How can an antibody grip a surface where acidic side chains lie right beside exposed hydrophobic ones? Carboxylates are costly to strip of water unless they find polar partners, while nonpolar patches need close-fitting cover. This site on dynein light chain from Schistosomatidae poses both demands at once. All structures and binding outcomes described here are computed predictions, not measurements.

Target sequence: MANGMAIDKSRAVIDKSDMLPEMEDDAVYVAANAMEKHNIDMHIASYIKHEFDRKYKPTWNCIVGKNFGSFIHHDRGGFVSFRLNGLNVLLFKLG

Starting antibody Fv: VH: QVQLVQSGGEVKKPGASVKVSCKASGYTFTGHLMSWVRQAPGQGLEWMGWILRRTGKTNYEQKFQGRVTMTTDTSTGTAYMELRSLTSDDTAVYYCARRRYSDTSSSGYKIKEVWGQGTTVTVSS VL: DIQLTQSPDSLAVSLGERATINCKSSQSLLDSVSGLNYLAWYQQKPGQPPKLLIYWASNRASGVPDRFSGSGSGTDFTLTISSLQAEDVAVYYCQQRFSYTYTFGGGTKVDIK

Folding the sequences together gives this model.
């Protein structure tokens, strides 16, 4: 794709976040890209986690699914939970 | 190449409202953080607020809280900033700006930032 | 709110000489999660919108000449123009993006001496 054929797919809903606004926006952007490239939840999660490790300090963890509970420990400022394209995304930094 | 094209300049009376548009040229506008910044004649840059396109989340500088509304139209890729209850102190050039984050890592992470050309709003009796 | 204080308000520098602009933040801009300082530098020439020069305190934006460099961490930041060119005459602003309000410094006007 040369230029700008991307169509704004959908609006994300942030359920909980302690990220800075730019990082939060990047998380949603990366997730949207992951979902365009992959349709298996684990591959989506892997893409998001590796992009965040590459862009920021490791180590990031990501869970993607339609329905799951979670209770996790995370570094301060390193947590976002949101819904996008019918999937729940949990992205957090620990360690 | 991406450009942000803003609506034309406007002359307004005190008490009126203005709505400035900002549209990406050459792309469908995507969900990146959009900032609105103004500059009064001979003055520095003043951040007004931002909108997160994909979430619709906004945050406004305190002095504009209650007078400003920032929105996006996802179908056209256009962002809007509306400022109400104008006074002569609102005379300024109004800019939109956005950052684009690269997913290429060949020489490290790069940020690209695009600014609109500016919209002059003059508030006079 | 995070306040940014730039110094000096203006400076005049001979062609080819070094220009140094300082920006001090009322609180640290270092994010421990990312390891990044959320401080940017902008150049604005008369009649033009601002142009991003430096992001994350020290990273040059695309297309910015090597003579521009940013340094510092925490609360104290510096923009350096190693060899001033005629086209560098402009006003320079720092901006923080650490908090939910993205404030600018007051600006530093750079002129040829």
């Amino acid at each position: 794709m040369a230029n700008g054929m991307a169509i704004d797919k959908s609006r994300a809903v942030i359920d909980k976040s302690d990220m800075l606004p730019e990082m939060e926006d990047d998380a949603v952007y990366v997730a949207a890209n992951a979902m365009e490239k992959h349709n298996i939840d684990m591959h989506i999660a892997s893409y998001i986690k590796h992009e965040f490790d590459r862009k920021y300090k490791p180590t990031w963890n990501c869970i993607v699914g339609k329905n799951f509970g979670s209770f996790i420990h995370h570094d301060r400022g390193g947590f976002v939970s949101f819904r996008l394209n019918g999937l729940n995304v949990l992205l957090f930094k620990l360690g | 190449q991406v450009q942000l094209v803003q609506s034309g300049g406007e002359v307004k009376k005190p008490g009126a409202s203005v709505k400035v548009s900002c549209k990406a040229s050459g792309y469908t506008f995507t969900g990146h953080l959009m900032s609105w910044v103004r500059q009064a004649p001979g003055q520095g840059l003043e951040w007004m607020g931002w909108i997160l396109r994909r979430t619709g989340k906004t945050n406004y500088e305190q002095k504009f809280q209650g007078r400003v509304t920032m929105t996006t139209d996802t179908s056209t890729g256009t962002a809007y900033m509306e400022l109400r209850s104008l006074t002569s102190d609102d005379t300024a050039v109004y800019y939109c700006a956005r950052r684009r984050y690269s997913d290429t890592s060949s020489s490290g992470y790069k940020i690209k930032e695009v600014w609109g050309q500016g919209t002059t709003v003059t508030v006079s009796s | 709110d995070i306040q940014l204080t730039q110094s000096p308000d203006s400076l005049a520098v001979s062609l080819g000489e070094r220009a140094t602009i300082n920006c001090k933040s009322s609180q640290s801009l270092l994010d421990s999660v990312s390891g990044l300082n959320y401080l940017a530098w902008y150049q604005q020439k008369p009649g033009q919108p601002p142009k991003l020069l430096i992001y994350w305190a020290s990273n040059r934006a695309s297309g910015v000449p090597d003579r521009f460099s940013g340094s510092g961490s925490g609360t104290d930041f510096t923009l350096t123009i190693s060899s001033l060119q005629a086209e560098d005459v402009a006003v320079y602003y720092c901006q923080q993006r650490f908090s939910y309000t993205y404030t600018f410094g007051g600006g530093t006007k750079v002129d040829i001496k």

Antibody residues are marked HC for heavy chain or LC for light chain, and unmarked residues belong to the target. Numbering runs sequentially along each chain rather than following an antibody scheme. Each candidate is made from the baseline, the best design so far, and compared with it.

What happens when the starting design receives HC Leu52→Ile + HC Asp103→Asn + LC Tyr38→Phe + LC Tyr100→Trp?

Result: The swaps are predicted to be tolerated, with no clear gain, and the baseline stays. LC Phe38 extends its packing from Leu20 to Glu22 and Met23, while HC Ile52 still rests on Asp25. However, LC Trp100 loses the hydrogen bond to the Met19 backbone, and Glu22 loses its polar links to HC Tyr101 and LC Arg97. Added packing and lost polar contacts may roughly cancel.

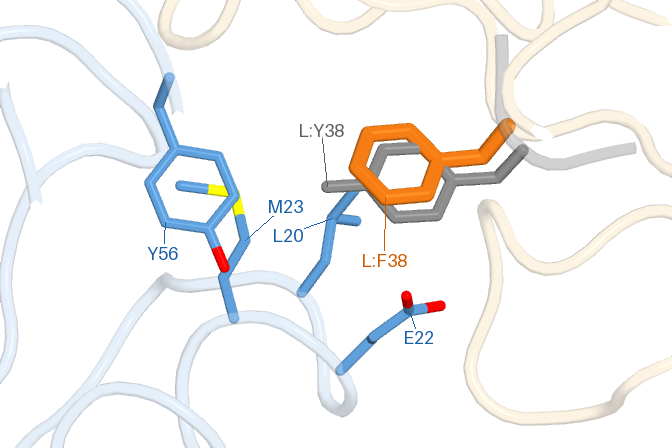
LC Tyr38→Phe is shown with the old side chain gray, the new one orange, and target residues Leu20, Glu22, Met23 and Tyr56 blue. Throughout, dashed lines are the polar contacts of just the one model drawn; a bond that most other predictions lack is treated as absent in the text.

How does HC Tyr109→Trp, in CDR-H3, fare?

Result: It is predicted to impair binding and is dropped. The tyrosine lies against Lys55, but the tryptophan candidate cannot be placed reliably on the target. The larger ring may fit poorly, though there are no trustworthy new contacts to confirm that.

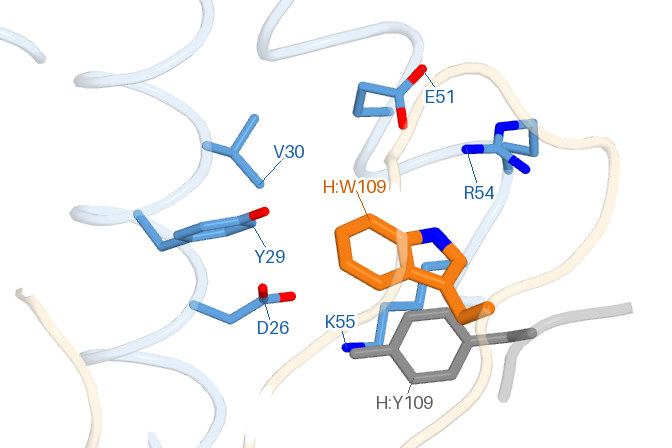
HC Tyr109→Trp is shown with target residues including Glu51, Arg54 and Lys55.

What is the effect of HC Tyr27→Leu + HC Ser102→Tyr + LC Val33→Glu + LC Tyr100→Val?

Result: This candidate comes out far behind in the prediction, and its position on the target is uncertain. In the baseline, LC Val33 nestles among Met23, Trp60, Gly77 and Gly78. Burying a carboxylate there would plausibly be costly, but the other swaps may share the blame.

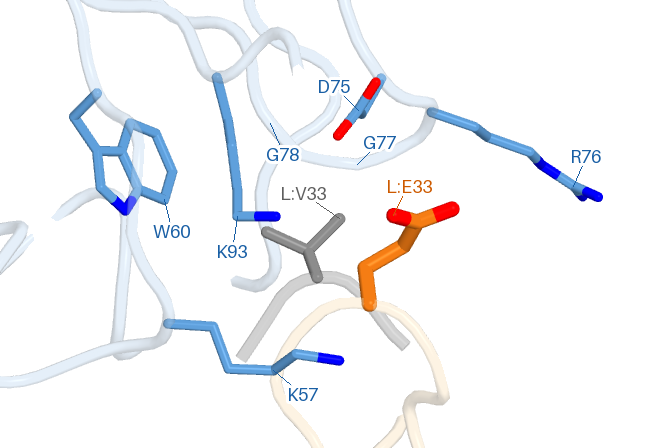
LC Val33→Glu is laid onto the earlier design's pose, near target Trp60, Gly77, Gly78 and Lys93.

What follows from HC Leu33→Tyr + HC Arg54→Tyr + HC Gly56→Leu + LC Asp31→Tyr?

Result: The set is predicted to improve binding, and all four swaps enter the baseline. In CDR-H1, HC Tyr33 keeps the backbone hydrogen bond to Asp25 and adds packing against Glu22 and Asp25. In CDR-H2, HC Tyr54 gives up a salt bridge with Asp8 but covers Ser10, Tyr29 and Ala32 as well as Val28, and HC Leu56 settles against Arg11.

In CDR-L1, LC Tyr31 extends its packing from Leu20 to Met23 and Gly77, and hydrogen-bonds to the backbones of Leu20 and Gly77. Larger side chains seem to fill unused space, although no single swap can claim the gain.

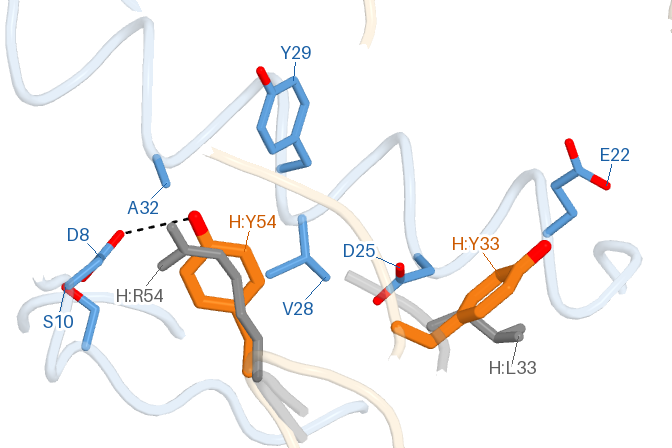
HC Arg54→Tyr + HC Leu33→Tyr are shown with target residues including Asp8, Glu22, Asp25, Val28 and Tyr29.

Where does HC Leu52→Ser, in CDR-H2, leave the design?

Result: It is superior by the score and is carried forward. Leucine only grazes Glu24 and Asp25, whereas serine hydrogen-bonds to Asp25. A polar side chain probably suits this acidic spot better than a loosely fitted hydrocarbon.

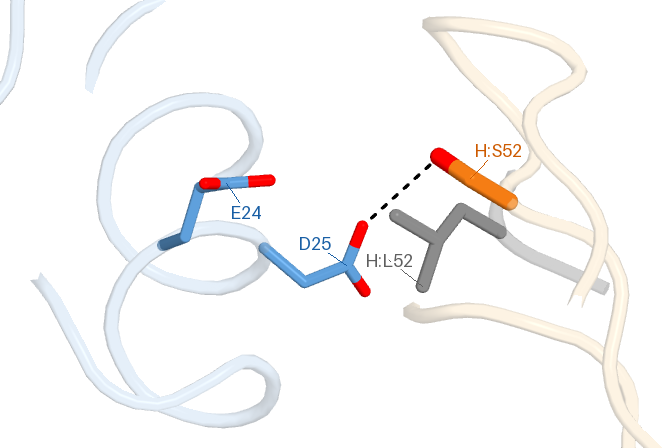
HC Leu52→Ser is shown beside target Glu24 and Asp25.

What does LC Ser34→Tyr do in CDR-L1?

Result: It is predicted to be severely damaging and is discarded. Serine sits against Tyr56, while tyrosine reaches Leu20, Met23 and Trp60 and bonds to the Gly77 backbone. Meanwhile LC Tyr31 loses its Leu20 hydrogen bond and Met23 contact, and LC Val33 loses Trp60. The new ring appears to compete for surface that its neighbors already use.

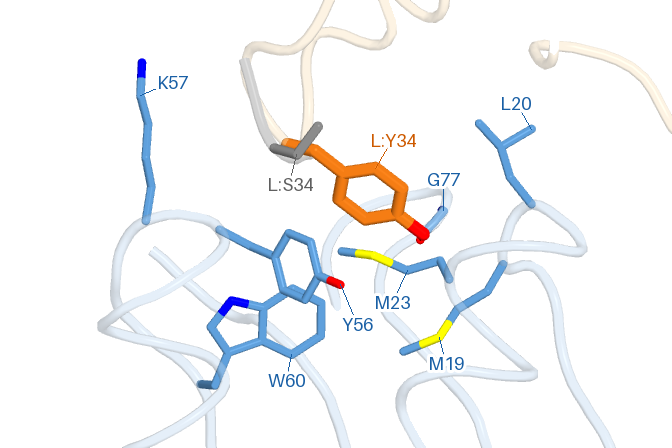
LC Ser34→Tyr is shown with target residues including Leu20, Met23, Tyr56, Trp60 and Gly77.

How does the design respond to LC Tyr102→Gly, in CDR-L3?

Result: The candidate comes out about level in the prediction and is not adopted. The tyrosine only brushes Pro21 and Glu22, and glycine makes no lasting contact, so there seems little to lose in this baseline. Elsewhere, HC Tyr54 gains a hydrogen bond to Asp8.

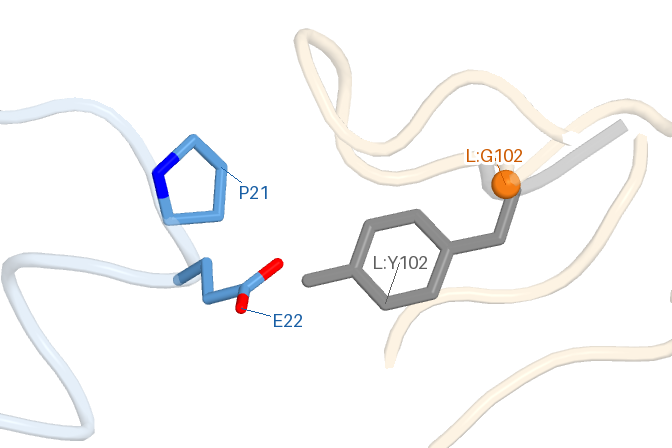
LC Tyr102→Gly is shown near target Pro21 and Glu22.

What comes of LC Arg97→Lys + LC Ser99→Gly, in the same loop?

Result: The pair is predicted to be advantageous and joins the baseline. The contacts do not explain why. The arginine's salt bridge with Glu22 gives way to a faint lysine contact, LC Gly99 loses a marginal touch on Pro21, and HC Tyr101 stops packing against Asp26. Neither swap can be credited separately.

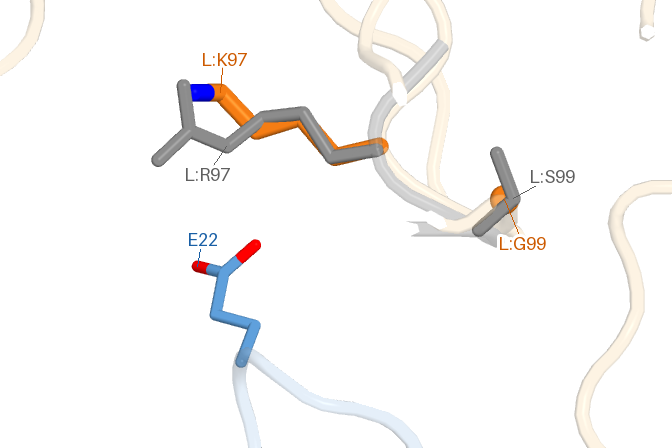
LC Arg97→Lys + LC Ser99→Gly are shown with target Glu22.

How does HC Ser52→Arg + HC Ser102→Val compare with the baseline?

Result: It is about equal by the score, so both serines stay. HC Arg52 leans on Asp25 without the serine's hydrogen bond, and HC position 102 has no steady contact either way. That particular bond therefore looks dispensable, perhaps because arginine also suits acidic surroundings.

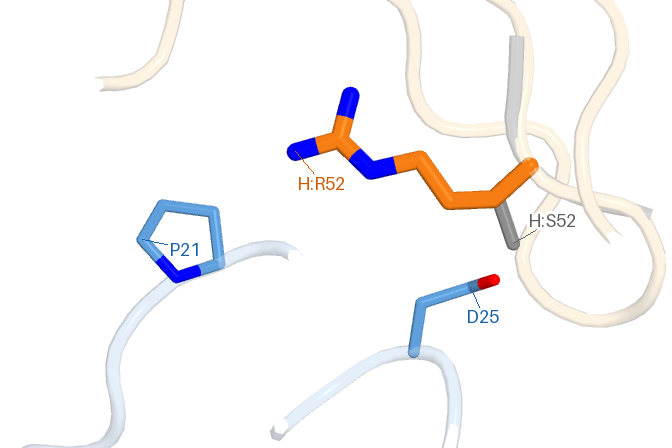
HC Ser52→Arg is shown with target Pro21 and Asp25.

What happens with HC Phe29→Asp, in CDR-H1?

Result: The swap is predicted to be tolerated, but it is not kept. Neither side chain engages the target steadily at this stage, which may explain the indifference. New contacts from HC Thr30 to Tyr29 and from HC Thr55 to Val28 bring no clear benefit.

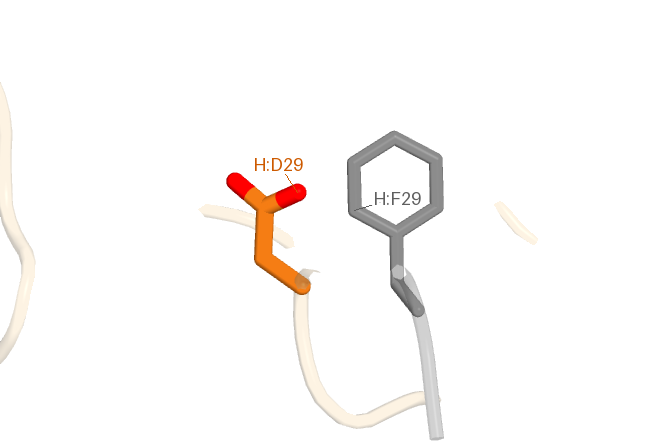
HC Phe29→Asp is shown with no target residue close enough to draw.

What does LC Leu36→Asn, in CDR-L1, change?

Result: Predicted binding is essentially unchanged, and leucine remains. Its packing against Tyr56 gives way to glancing asparagine contacts with Lys55 and Tyr56, suggesting that this hydrophobic contact contributes little.

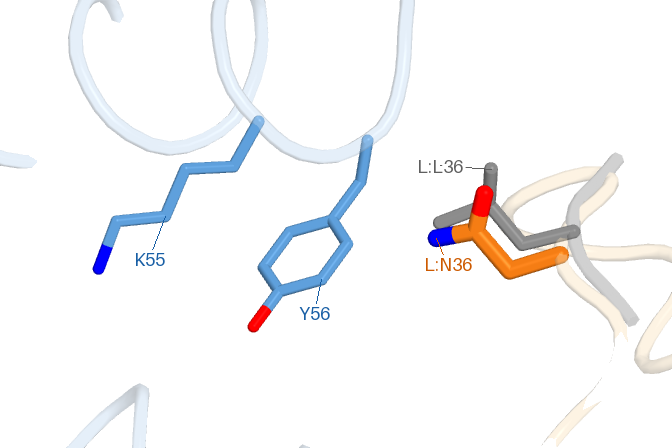
LC Leu36→Asn is shown beside target Lys55 and Tyr56.

How does HC Gly31→Tyr + HC Arg53→Gly + HC Ser105→Asp + LC Tyr31→Ile perform?

Result: It is inferior by the score and is set aside. LC Ile31 still touches Leu20, but loses the tyrosine's hydrogen bonds to the target backbone and its packing with Met23 and Gly77. LC Tyr38 and LC Phe98 also lose Leu20. The heavy-chain positions have little or no target contact, making the light-chain swap the likeliest cause, though it is not tested alone.

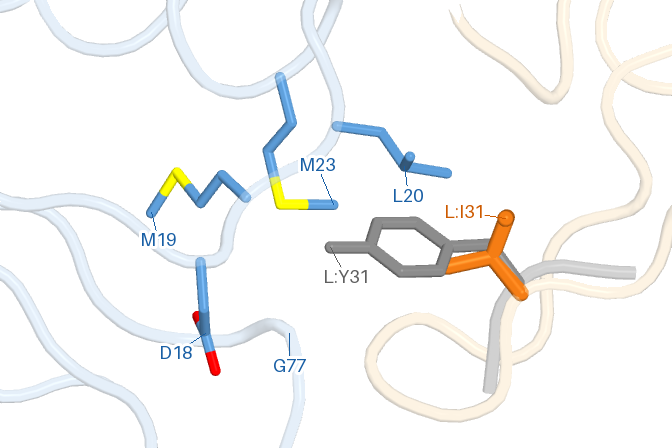
LC Tyr31→Ile is shown with target Asp18, Met19, Leu20, Met23 and Gly77.

What is the effect of LC Tyr100→Val by itself?

Result: It is predicted to be tolerated, and the baseline is unchanged. Valine gives up the ring's contact with Pro21, while HC Thr30 gains a backbone hydrogen bond to Tyr29. The steep decline of the earlier candidate containing this swap thus probably arose from its other swaps, although the baseline has since changed.

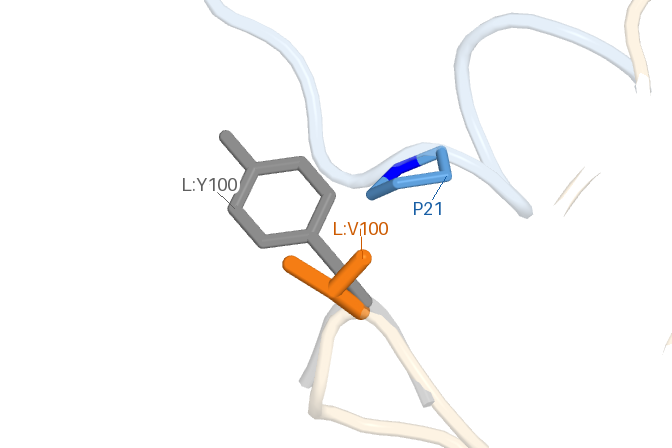
LC Tyr100→Val is shown near target Pro21.

What follows from HC His32→Tyr + LC Tyr31→Phe + LC Ser34→Leu + LC Tyr102→Arg?

Result: The combination is predicted to impair binding greatly and is dropped. HC Tyr32 loses the histidine's hydrogen bond to Asp26. LC Phe31 keeps its packing but, lacking a hydroxyl, no longer bonds to the Leu20 and Gly77 backbones. LC Leu34 reaches Met23 as LC Val33 loses Met23, Trp60 and Gly78, again suggesting crowding. A new salt bridge from LC Arg102 to Glu22 does not rescue the set, and the blame cannot be apportioned.

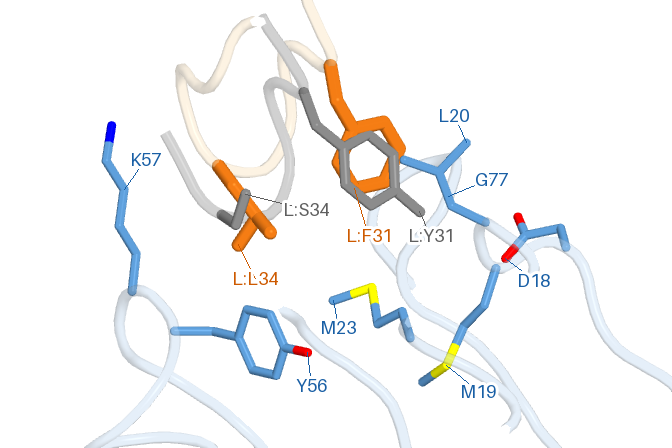
LC Tyr31→Phe + LC Ser34→Leu are shown with target residues including Leu20, Met23, Tyr56, Lys57 and Gly77.

Where does HC Thr30→Met + HC His32→Leu + HC Thr55→Tyr + LC Tyr102→Gln land?

Result: It comes out behind in the prediction and is not kept. HC Tyr55 adds packing with Asp25 and Val28 and hydrogen bonds to Glu24 and the Asp25 backbone. However, HC Leu32 rests against Asp26 without being able to bond to it, and LC Tyr100 loses Pro21. Covering a carboxylate while removing its partner may outweigh the gains, though the swaps are not separated.

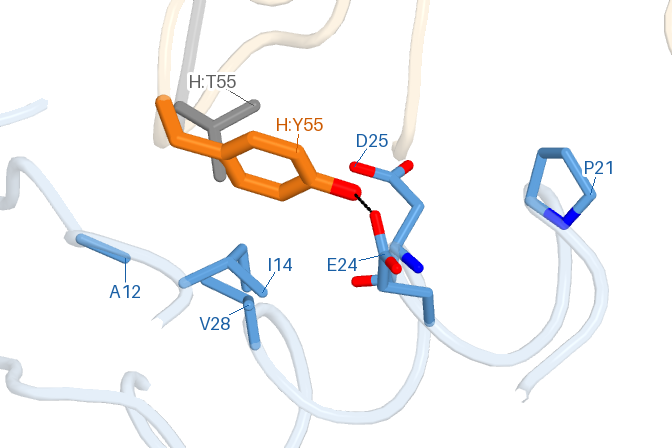
HC Thr55→Tyr is shown with target residues including Ala12, Ile14, Glu24, Asp25 and Val28.

How does HC Tyr54→Glu fare?

Result: It is predicted to be damaging, so tyrosine stays. The ring spans Ser10, Val28, Tyr29 and Ala32, whereas glutamate merely skims Ser10, Arg11 and Ala12 and loses the backbone pairing with Ala12. The antibody shifts, and HC His32 parts from Asp26. A short, charged side chain seems unable to anchor this largely nonpolar patch, and nearby Asp8 may repel it.

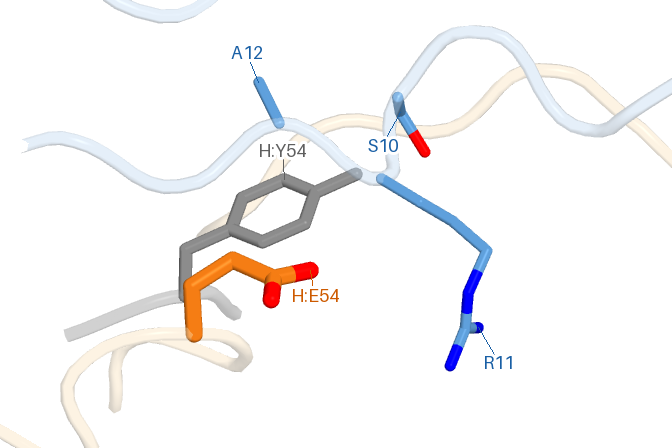
HC Tyr54→Glu is shown with the old binder laid onto the new pose, near target Ser10, Arg11 and Ala12.

What does HC Arg99→Lys do in CDR-H3?

Result: It comes out ahead in the prediction and becomes the baseline. Both side chains form a salt bridge with Glu22, so the visible differences lie elsewhere. HC Phe29 now meets Ala6 and Glu36, and HC Thr30 meets Ala32, while HC Ser52 loses its Asp25 hydrogen bond and HC His32 and HC Tyr54 shed some packing. Lysine may let CDR-H1 settle differently while preserving the charge pair.

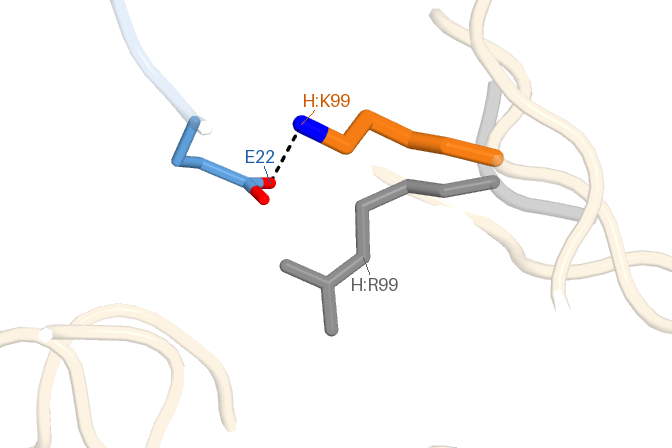
HC Arg99→Lys is shown with target Glu22.

What comes of HC Tyr33→Leu + HC Tyr109→Phe?

Result: The pair is far inferior by the score and is discarded. HC Leu33 retains Asp25 but loses the packing and hydrogen bond that tyrosine now makes with Glu22. HC Phe109 still lies along Arg54 and Lys55 but loses Glu51, including a hydrogen bond. HC Phe29 and HC Thr30 lose contacts too. Each swap takes a hydroxyl away from a carboxylate, a plausible cost, though their shares are unknown.

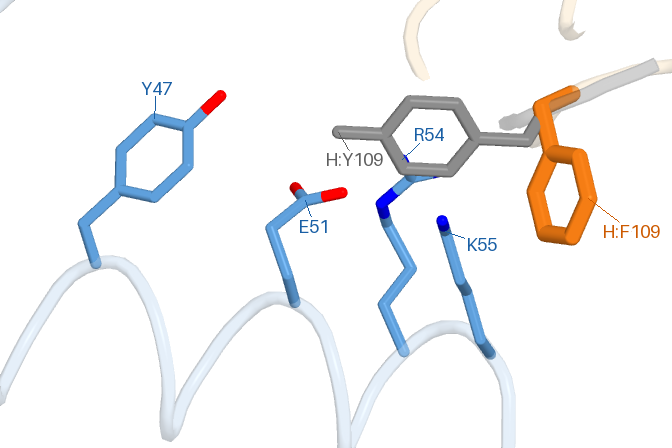
HC Tyr109→Phe is shown with target Tyr47, Glu51, Arg54 and Lys55.

The best design overall carries HC Leu33→Tyr + HC Leu52→Ser + HC Arg54→Tyr + HC Gly56→Leu + HC Arg99→Lys + LC Asp31→Tyr + LC Arg97→Lys + LC Ser99→Gly. It comes out far ahead of the start in the prediction, with a confidently modelled interface.

Its sequence: VH: QVQLVQSGGEVKKPGASVKVSCKASGYTFTGHYMSWVRQAPGQGLEWMGWISRYTLKTNYEQKFQGRVTMTTDTSTGTAYMELRSLTSDDTAVYYCARKRYSDTSSSGYKIKEVWGQGTTVTVSS VL: DIQLTQSPDSLAVSLGERATINCKSSQSLLYSVSGLNYLAWYQQKPGQPPKLLIYWASNRASGVPDRFSGSGSGTDFTLTISSLQAEDVAVYYCQQKFGYTYTFGGGTKVDIK

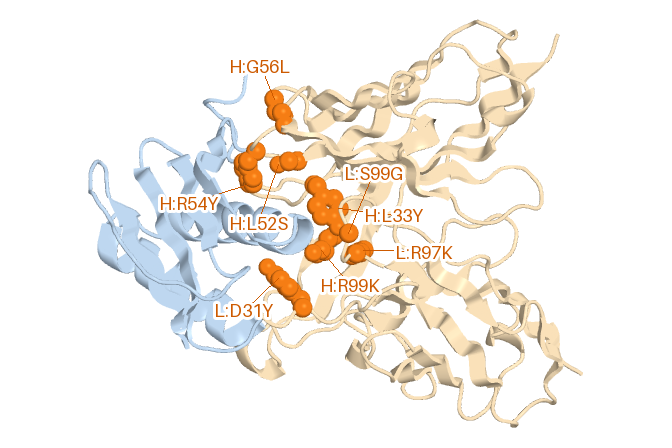
The whole final complex is shown with the target pale blue, the binder pale orange, and side chains that differ from the start as orange spheres.

For this target, the predictions favor side chains that cover surface while also satisfying its polar groups. Tyrosine does both at HC 33 against Glu22, at HC 54 between Asp8 and the Val28 and Ala32 patch, at HC 109 against Glu51, and at LC 31 against the Leu20 and Gly77 backbones. Along the acidic helix, the favored design offers HC Lys99 to Glu22, HC Lys57 to Glu24, HC His32 to Asp26, and a polar residue at HC 52 near Asp25. The Met23 and Trp60 patch appears best served by compact, nonpolar LC Val33 with a small neighbor at LC 34. Several of these preferences rest on grouped swaps, and HC Lys57 is supported by its contact alone.

The predictions disfavor bulk at LC 34, glutamate at HC 54 and tryptophan at HC 109. Less directly, they argue against charge at LC 33 and against removing the hydrogen-bonding groups of HC His32 or the key tyrosines. LC 36, LC 100 and LC 102 are more forgiving in the baselines tested. Above all, they favor adding contacts without displacing those that already carry the interface.